Researcher: The target is an S24/S26 family peptidase from Bacteroidales, possibly just one domain of it.

Target sequence: MQRVTLPNNVLLPEIIHLLKEGDTVIIKVKENSMLPFITGEHDSVVLQAANISKLTIGDIVLATLDDSRYVLHRIIAMRHGYITLMGDGNLYDKEICTEEAIAGQAIRIIKREKIIDCTAPAQRRKAAVWKALLPIRRYLLGIYKQIN

Starting minibinder: MKRKLYRVIFKMKNGEIPKIESKEPAVYVQYGGKSAIITPSEKYAKELLKELKEQGYDDAYIEVREVEQ

Predicted structure:
Amino acid sequence: MQRVTLPNNVLLPEIIHLLKEGDTVIIKVKENSMLPFITGEHDSVVLQAANISKLTIGDIVLATLDDSRYVLHRIIAMRHGYITLMGDGNLYDKEICTEEAIAGQAIRIIKREKIIDCTAPAQRRKAAVWKALLPIRRYLLGIYKQIN
Amino acid sequence: MKRKLYRVIFKMKNGEIPKIESKEPAVYVQYGGKSAIITPSEKYAKELLKELKEQGYDDAYIEVREVEQ
């Protein structure tokens, strides 16, 4: 099964190459680091090349990290050429990278019954609310996991 | 280091992704009016091709690409 971090060293470089060529890439998400917005084992994400000048807080991006790790996480801060990423399902762990580390952007989430436009104003508001709720995220995720 | 990737190439019908359950590492891509499922596994690529043809993608085929890693 595929995971969000994509453990296959051969496929991930090809995904990055395809994105740089302007192709649309669809991956099945295996991990739950983006709960509740992306459900591992069930949801897929549609990726396209990121327009660096248009990236903003709340965008979901595929990023390469310094330790050869790859993440599909949300931008929570942008300062002086650095981007801070955090999985929606994470309570503490964050990643700091440069703009050059951004390999692509998730524009849609394919769920069982619907397709979600990540760039729609309603989705941006939900992301902003979720970010603001970080102090109680532990409890919200606990409730979410009990009913799902 | 050179590695082989197997691209199972097909044309989407009505813009919909084929109903294929992912059993091994694979990626869907869309380019130039074509779609592909890309996998490092030759065996899985052959299984995907068979499954696509069973779903009516009669023109589907496998393309092999070597990539530098």

Modeller: Every structure and outcome here is a computed prediction, not an experimental measurement.

Researcher: How does R3->N/P25->Y in the binder alter its interaction with the target?

Modeller: The predicted interaction is diminished. N3, in the binder's first strand, rests against target V10 as R3 does. Loop residue P25 only grazes target N8 and L11, whereas Y25 reaches P7 and K30. These contacts don't explain the decline, and the starting design remains the current lead.

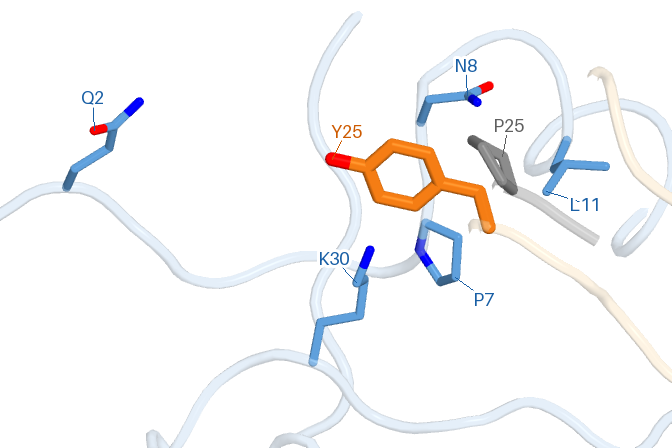
P25->Y near target P7, N8, L11 and K30, with the old side chain gray, the new one orange and target residues blue. In every panel, a dashed line is a polar contact in that particular model; the description keeps to bonds found in a majority of the models.

Researcher: Would A26->T/V29->I/I38->L be expected to raise or lower binding?

Modeller: Lower it sharply, and no reliable bound arrangement emerges. In the current lead, V29 in the second strand lies against L18 on a target helix, while A26 and I38 brush target L11. Even modest changes of shape may disturb this fit, though I can't single one out.

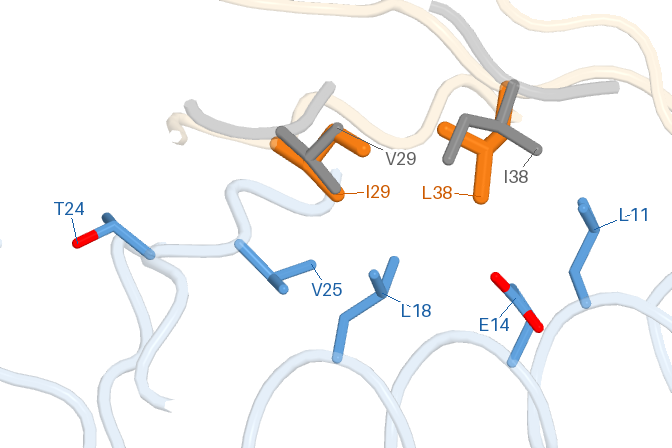
V29->I and I38->L beside target L11, E14, L18 and V25.

Researcher: What happens to affinity with L5->Q/P40->I?

Modeller: Predicted affinity falls, and the binder's placement becomes uncertain. L5 normally meets target V10 and E14, and loop residue P40 sits against target L11. Glutamine makes the first contact more polar, while isoleucine removes proline's backbone constraint. Either could matter.

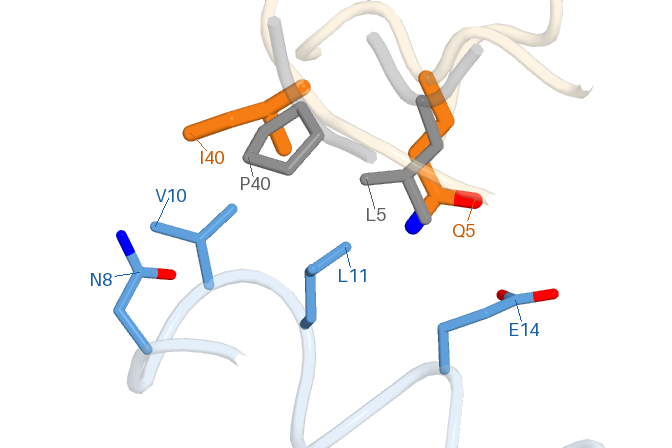
P40->I and L5->Q near target N8, V10, L11 and E14.

Researcher: Does the binder attach better after P40->G/Q69->Y?

Modeller: No, it is predicted to attach far less well, with no dependable docking. Glycine gives up the proline ring that covers target L11 and may loosen the loop. Q69, the binder's last residue, only skims target N9 and V10, and I can't tell what tyrosine does there.

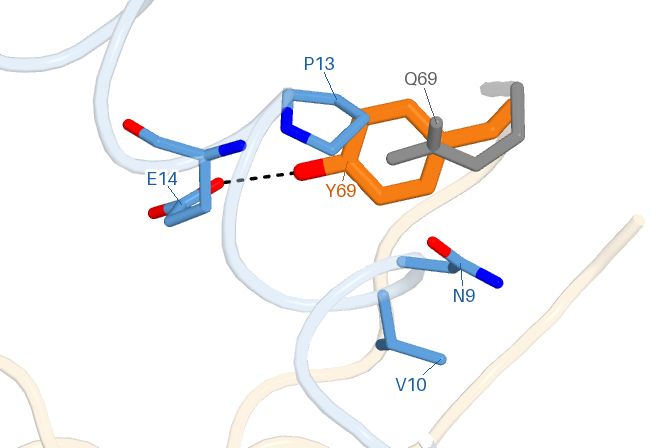
Q69->Y near target N9, V10, P13 and E14.

Researcher: If we swap in I17->M/A26->N, does the binder hold on any differently?

Modeller: Yes, its modelled hold weakens. M17 reaches from a loop onto target I26, which I17 hardly meets, and N26 stays marginal to target L11. Elsewhere, binder V27 loses target L11 and binder Y31 loses target D23. Those losses along the second strand may outweigh the new contact.

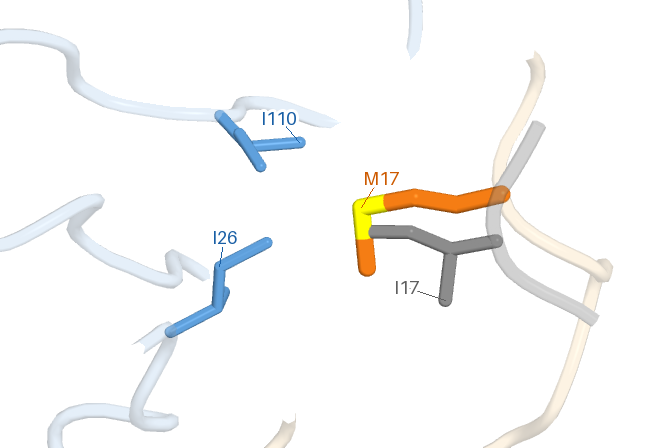
I17->M beside target I26 and I110.

Researcher: How does I38->W/Q69->F alter the interaction?

Modeller: The predicted interaction is greatly diminished, and the complex can't be modelled with confidence. Both original residues are peripheral, with I38 in the third strand just reaching target L11 and L18. Tryptophan may be too bulky there, but the phenylalanine at the tail could also contribute.

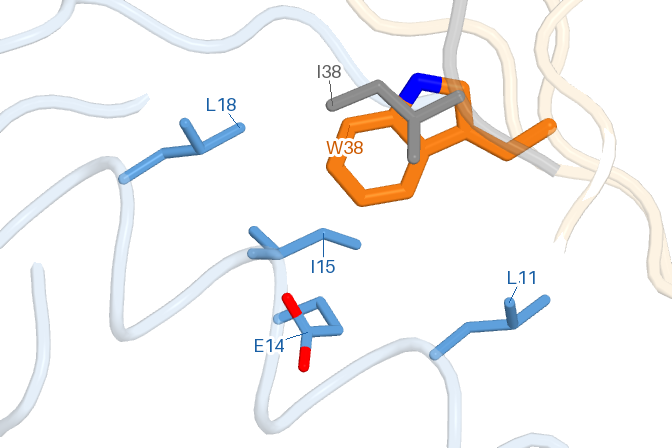
I38->W facing target L11, E14, I15 and L18.

Researcher: Should Y28->T/Q30->I/Y31->R raise or lower binding?

Modeller: Raise it greatly, by the prediction, so this mutant becomes the current lead. All three sit in the second strand, which pairs with a target strand. T28 keeps the backbone hydrogen bond and side-chain contact with target I26. I30 keeps the backbone bond to target T24 and adds contact against that residue. R31 lies against target D23 as tyrosine does, but adds a salt bridge.

Threonine and isoleucine are beta-branched and favor strands, so steadier pairing and complementary charge are both plausible reasons. The credit belongs to the set.

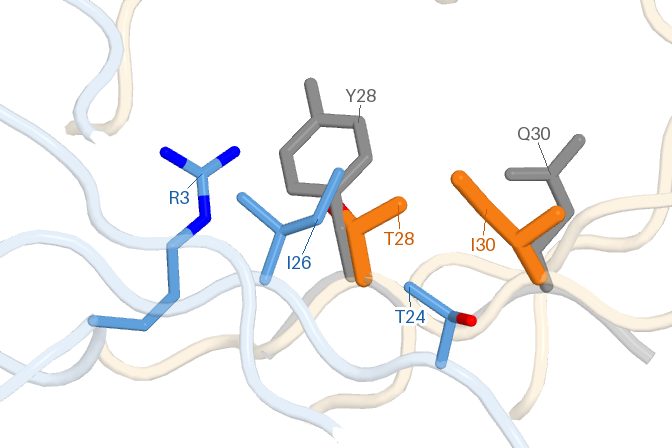
Y28->T and Q30->I alongside target T24 and I26.

Researcher: What happens to affinity when A26->G/R31->V/P40->L is introduced?

Modeller: Computed affinity falls steeply, leaving no trustworthy bound structure. Valine cannot make R31's salt bridge to target D23, leucine replaces the proline nestled against target V10 and L11, and glycine makes the loop before the second strand more flexible. Their effects can't be separated.

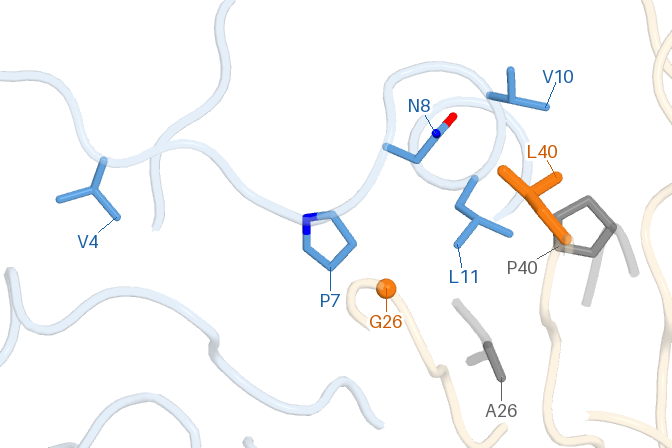
P40->L and A26->G near target P7, N8, V10 and L11.

Researcher: After V27->I/G33->N, does the binder attach better?

Modeller: Yes, it is predicted to attach better, and this is now the current lead. Binder V27 sits among target L11, I15 and I27, a hydrophobic patch where helix meets strand. Isoleucine keeps those contacts and extends to target V25, although binder I30 loses its side-chain contact with target T24. Loop position 33 makes no lasting contact either way. Fuller filling of the patch seems the likelier reason, but N33 could act indirectly.

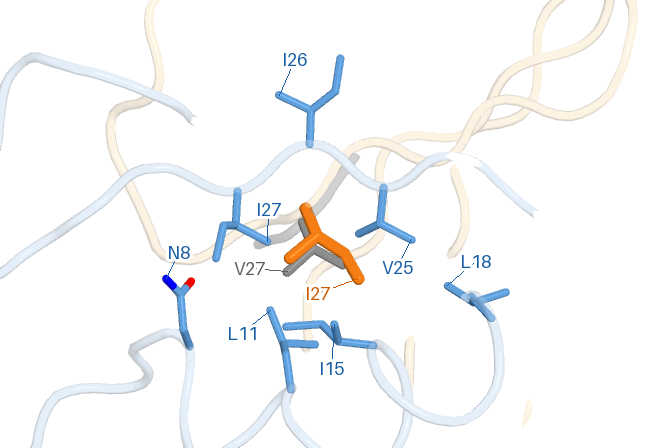
V27->I among target L11, I15, V25 and I27.

Researcher: Does the I27->V/I30->T mutant hold on any differently?

Modeller: Yes, it loses some hold in the model. Returning to valine gives up target V25, while T30 preserves the backbone bond to target T24. That fits the idea that isoleucine's extra carbon is useful at 27, though position 30 changes too.

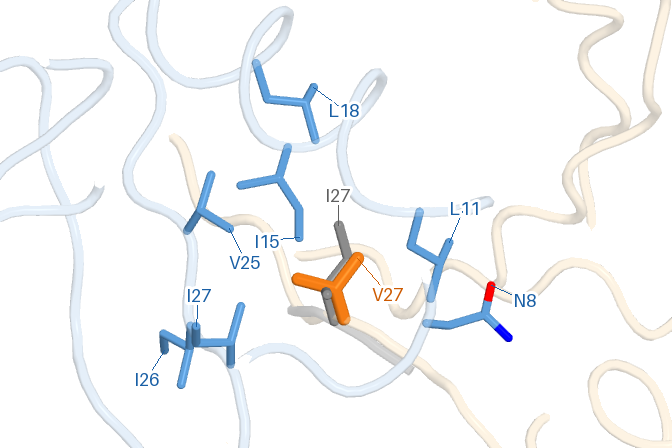
I27->V among target L11, I15, V25 and I27.

Researcher: How does I27->F/V67->H alter the interaction?

Modeller: It leaves the predicted interaction about the same, so the current lead stays. F27 retains target L11, I15 and V25, and trades target I27 for E14 and L18 on the helix. In the fourth strand, H67 hydrogen-bonds to target E14, which valine scarcely reaches, but binder Q69 loses a hydrogen bond to the backbone of target V10. Gains and losses may cancel.

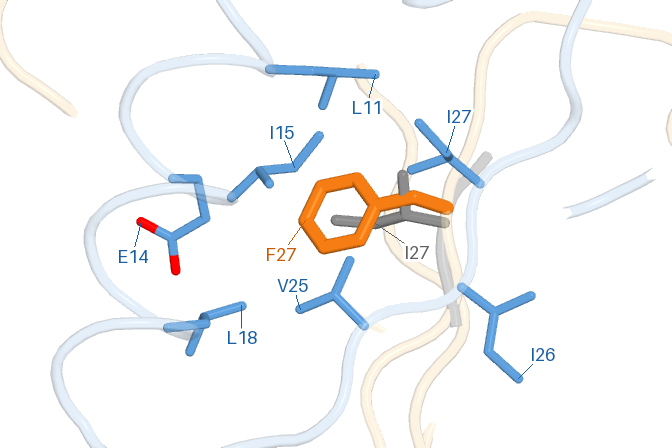
I27->F among target L11, E14, I15, L18, V25 and I27.

Researcher: Relative to the current lead, would T28->P/I30->N/R31->L raise or lower binding?

Modeller: Lower it drastically, most likely, and the model finds no convincing placement. Proline lacks the backbone NH used in strand pairing, so it may break the link from position 28 to target I26. Asparagine favors strands less than isoleucine, opposite target T24, and leucine cannot form the salt bridge with target D23.

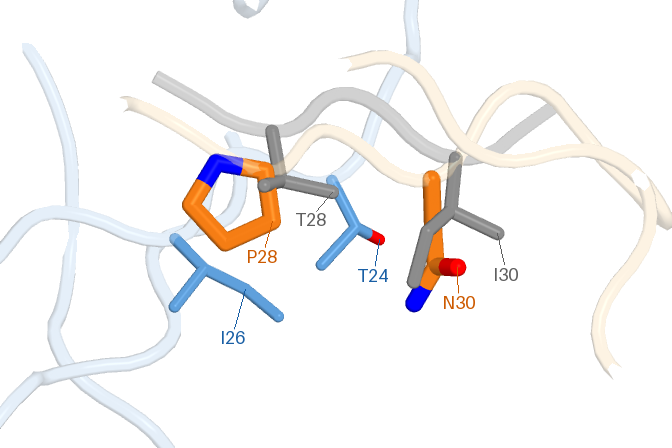
T28->P and I30->N opposite target T24 and I26.

Researcher: What happens to affinity with L5->M/R7->Y?

Modeller: Predicted affinity holds roughly steady, and neither substitution is carried forward. In the current lead, L5 leans on target E14, while M5 meets target V10 and L11 instead. Y7 replaces arginine's salt bridge to E14 with a hydrogen bond. The first strand seems able to engage this helix in more than one way.

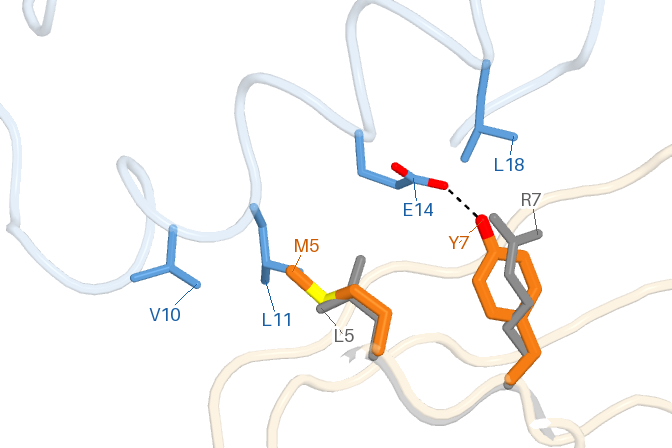
L5->M and R7->Y facing target V10, L11, E14 and L18.

Researcher: Does the binder attach better with I27->M/V29->Y/I30->L?

Modeller: No, far less well, according to the model. M27 touches target E14 and I15 but leaves L11, V25 and I27. Y29 keeps valine's contacts with target L18 and D23, and L30 keeps its backbone bond while lying against target T24 and I26. Binder R65 gains a salt bridge to target E14, but P40 loses target L11 and Q69 loses its bond to target V10.

I infer that the new contacts can't make up for a poorly filled hydrophobic patch. All three substitutions also remove beta-branching from the strand.

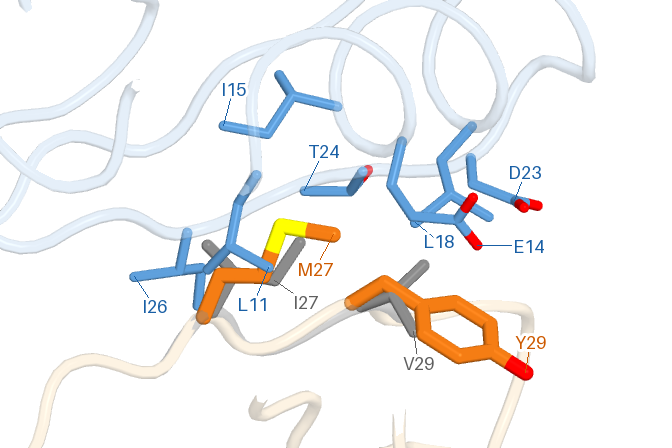
I27->M and V29->Y near target L11, E14, I15, L18 and D23.

Researcher: If we swap in R7->Y/S22->E, is the hold any different?

Modeller: Yes, the modelled hold improves, making this the current lead. Y7 again exchanges the salt bridge to target E14 for a hydrogen bond. Loop residue S22 only brushes target K28, whereas the longer, negative E22 lies along K28 and forms a salt bridge with target K30. Since Y7 brings no net gain alongside M5, E22 is the likelier contributor, though it never appears alone.

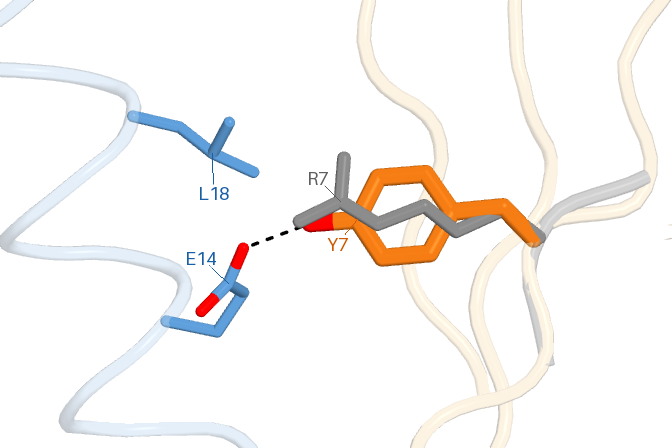
R7->Y beside target E14 and L18.

Researcher: How does K19->F/P40->N/V67->A alter the interaction?

Modeller: The predicted interaction is diminished. Position 19 has no stable target contact with either side chain, and 67 remains marginal to target E14. N40 gives up proline's contact with target L11 and merely grazes N8 and V10, while binder I27 loses target V25. Poorer hydrophobic contact may be the cause.

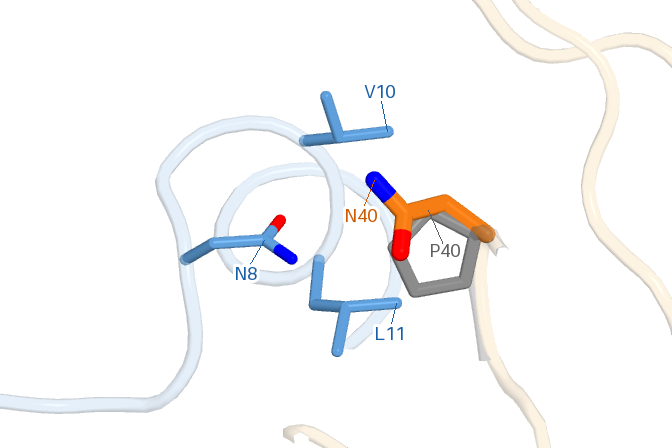
P40->N near target N8, V10 and L11.

Researcher: Would L5->K/T28->V/I30->E be expected to raise or lower binding?

Modeller: Lower it greatly, with no reliable model of the complex. L5 normally rests against target E14, and positions 28 and 30 pair through their backbones with target I26 and T24. Valine resembles threonine in shape, so the new charges are perhaps more suspect, particularly glutamate, a weaker strand former than isoleucine. That remains a guess.

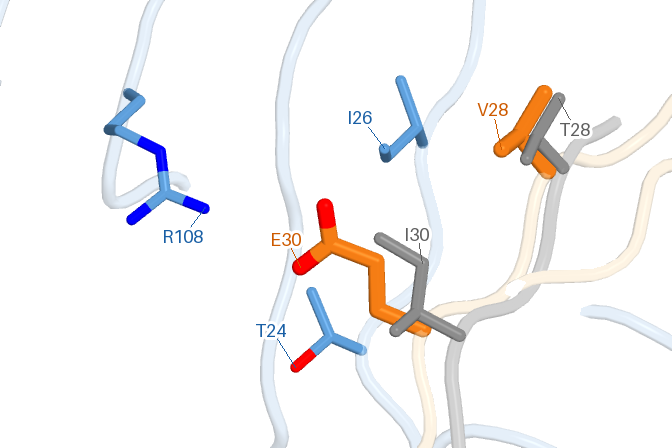
I30->E and T28->V near target T24, I26 and R108.

Researcher: Which design comes out best overall?

Modeller: The current lead, carrying R7->Y/S22->E/V27->I/Y28->T/Q30->I/Y31->R/G33->N. It is predicted to bind far better than the starting design, with a confidently modelled interface.

Final sequence: MKRKLYYVIFKMKNGEIPKIEEKEPAITVIRGNKSAIITPSEKYAKELLKELKEQGYDDAYIEVREVEQ

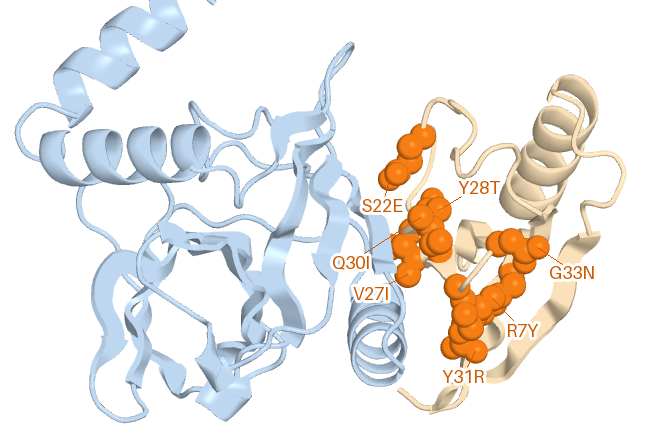
The final complex, with the target pale blue, the binder pale orange and side chains that differ from the start as orange spheres.

Researcher: What does this target want from a binder?

Modeller: The predictions favor a strand that pairs with the target's, backbone to backbone, at I26 and T24, using beta-branched T28 and I30. Beside that pairing they favor hydrophobic side chains: isoleucine at binder position 27 for target L11, I15, V25 and I27, valine at 29 for L18, and proline at 40 for L11. Phenylalanine at 27 appears tolerable alongside H67.

Around this core, they favor positive R31 opposite target D23, negative E22 near target K28 and K30, and a polar partner for target E14 at position 7, either tyrosine or arginine. Binder R3, L5 and P25 complete the interface against target V10, E14 and P7, respectively.

They argue against proline in the pairing strand, uncovering the hydrophobic patch, or removing R31's charge. Every mutant that replaces P40, A26 or I38 also has weaker predicted binding. All these substitutions come in combinations, so the case for any single residue is an inference.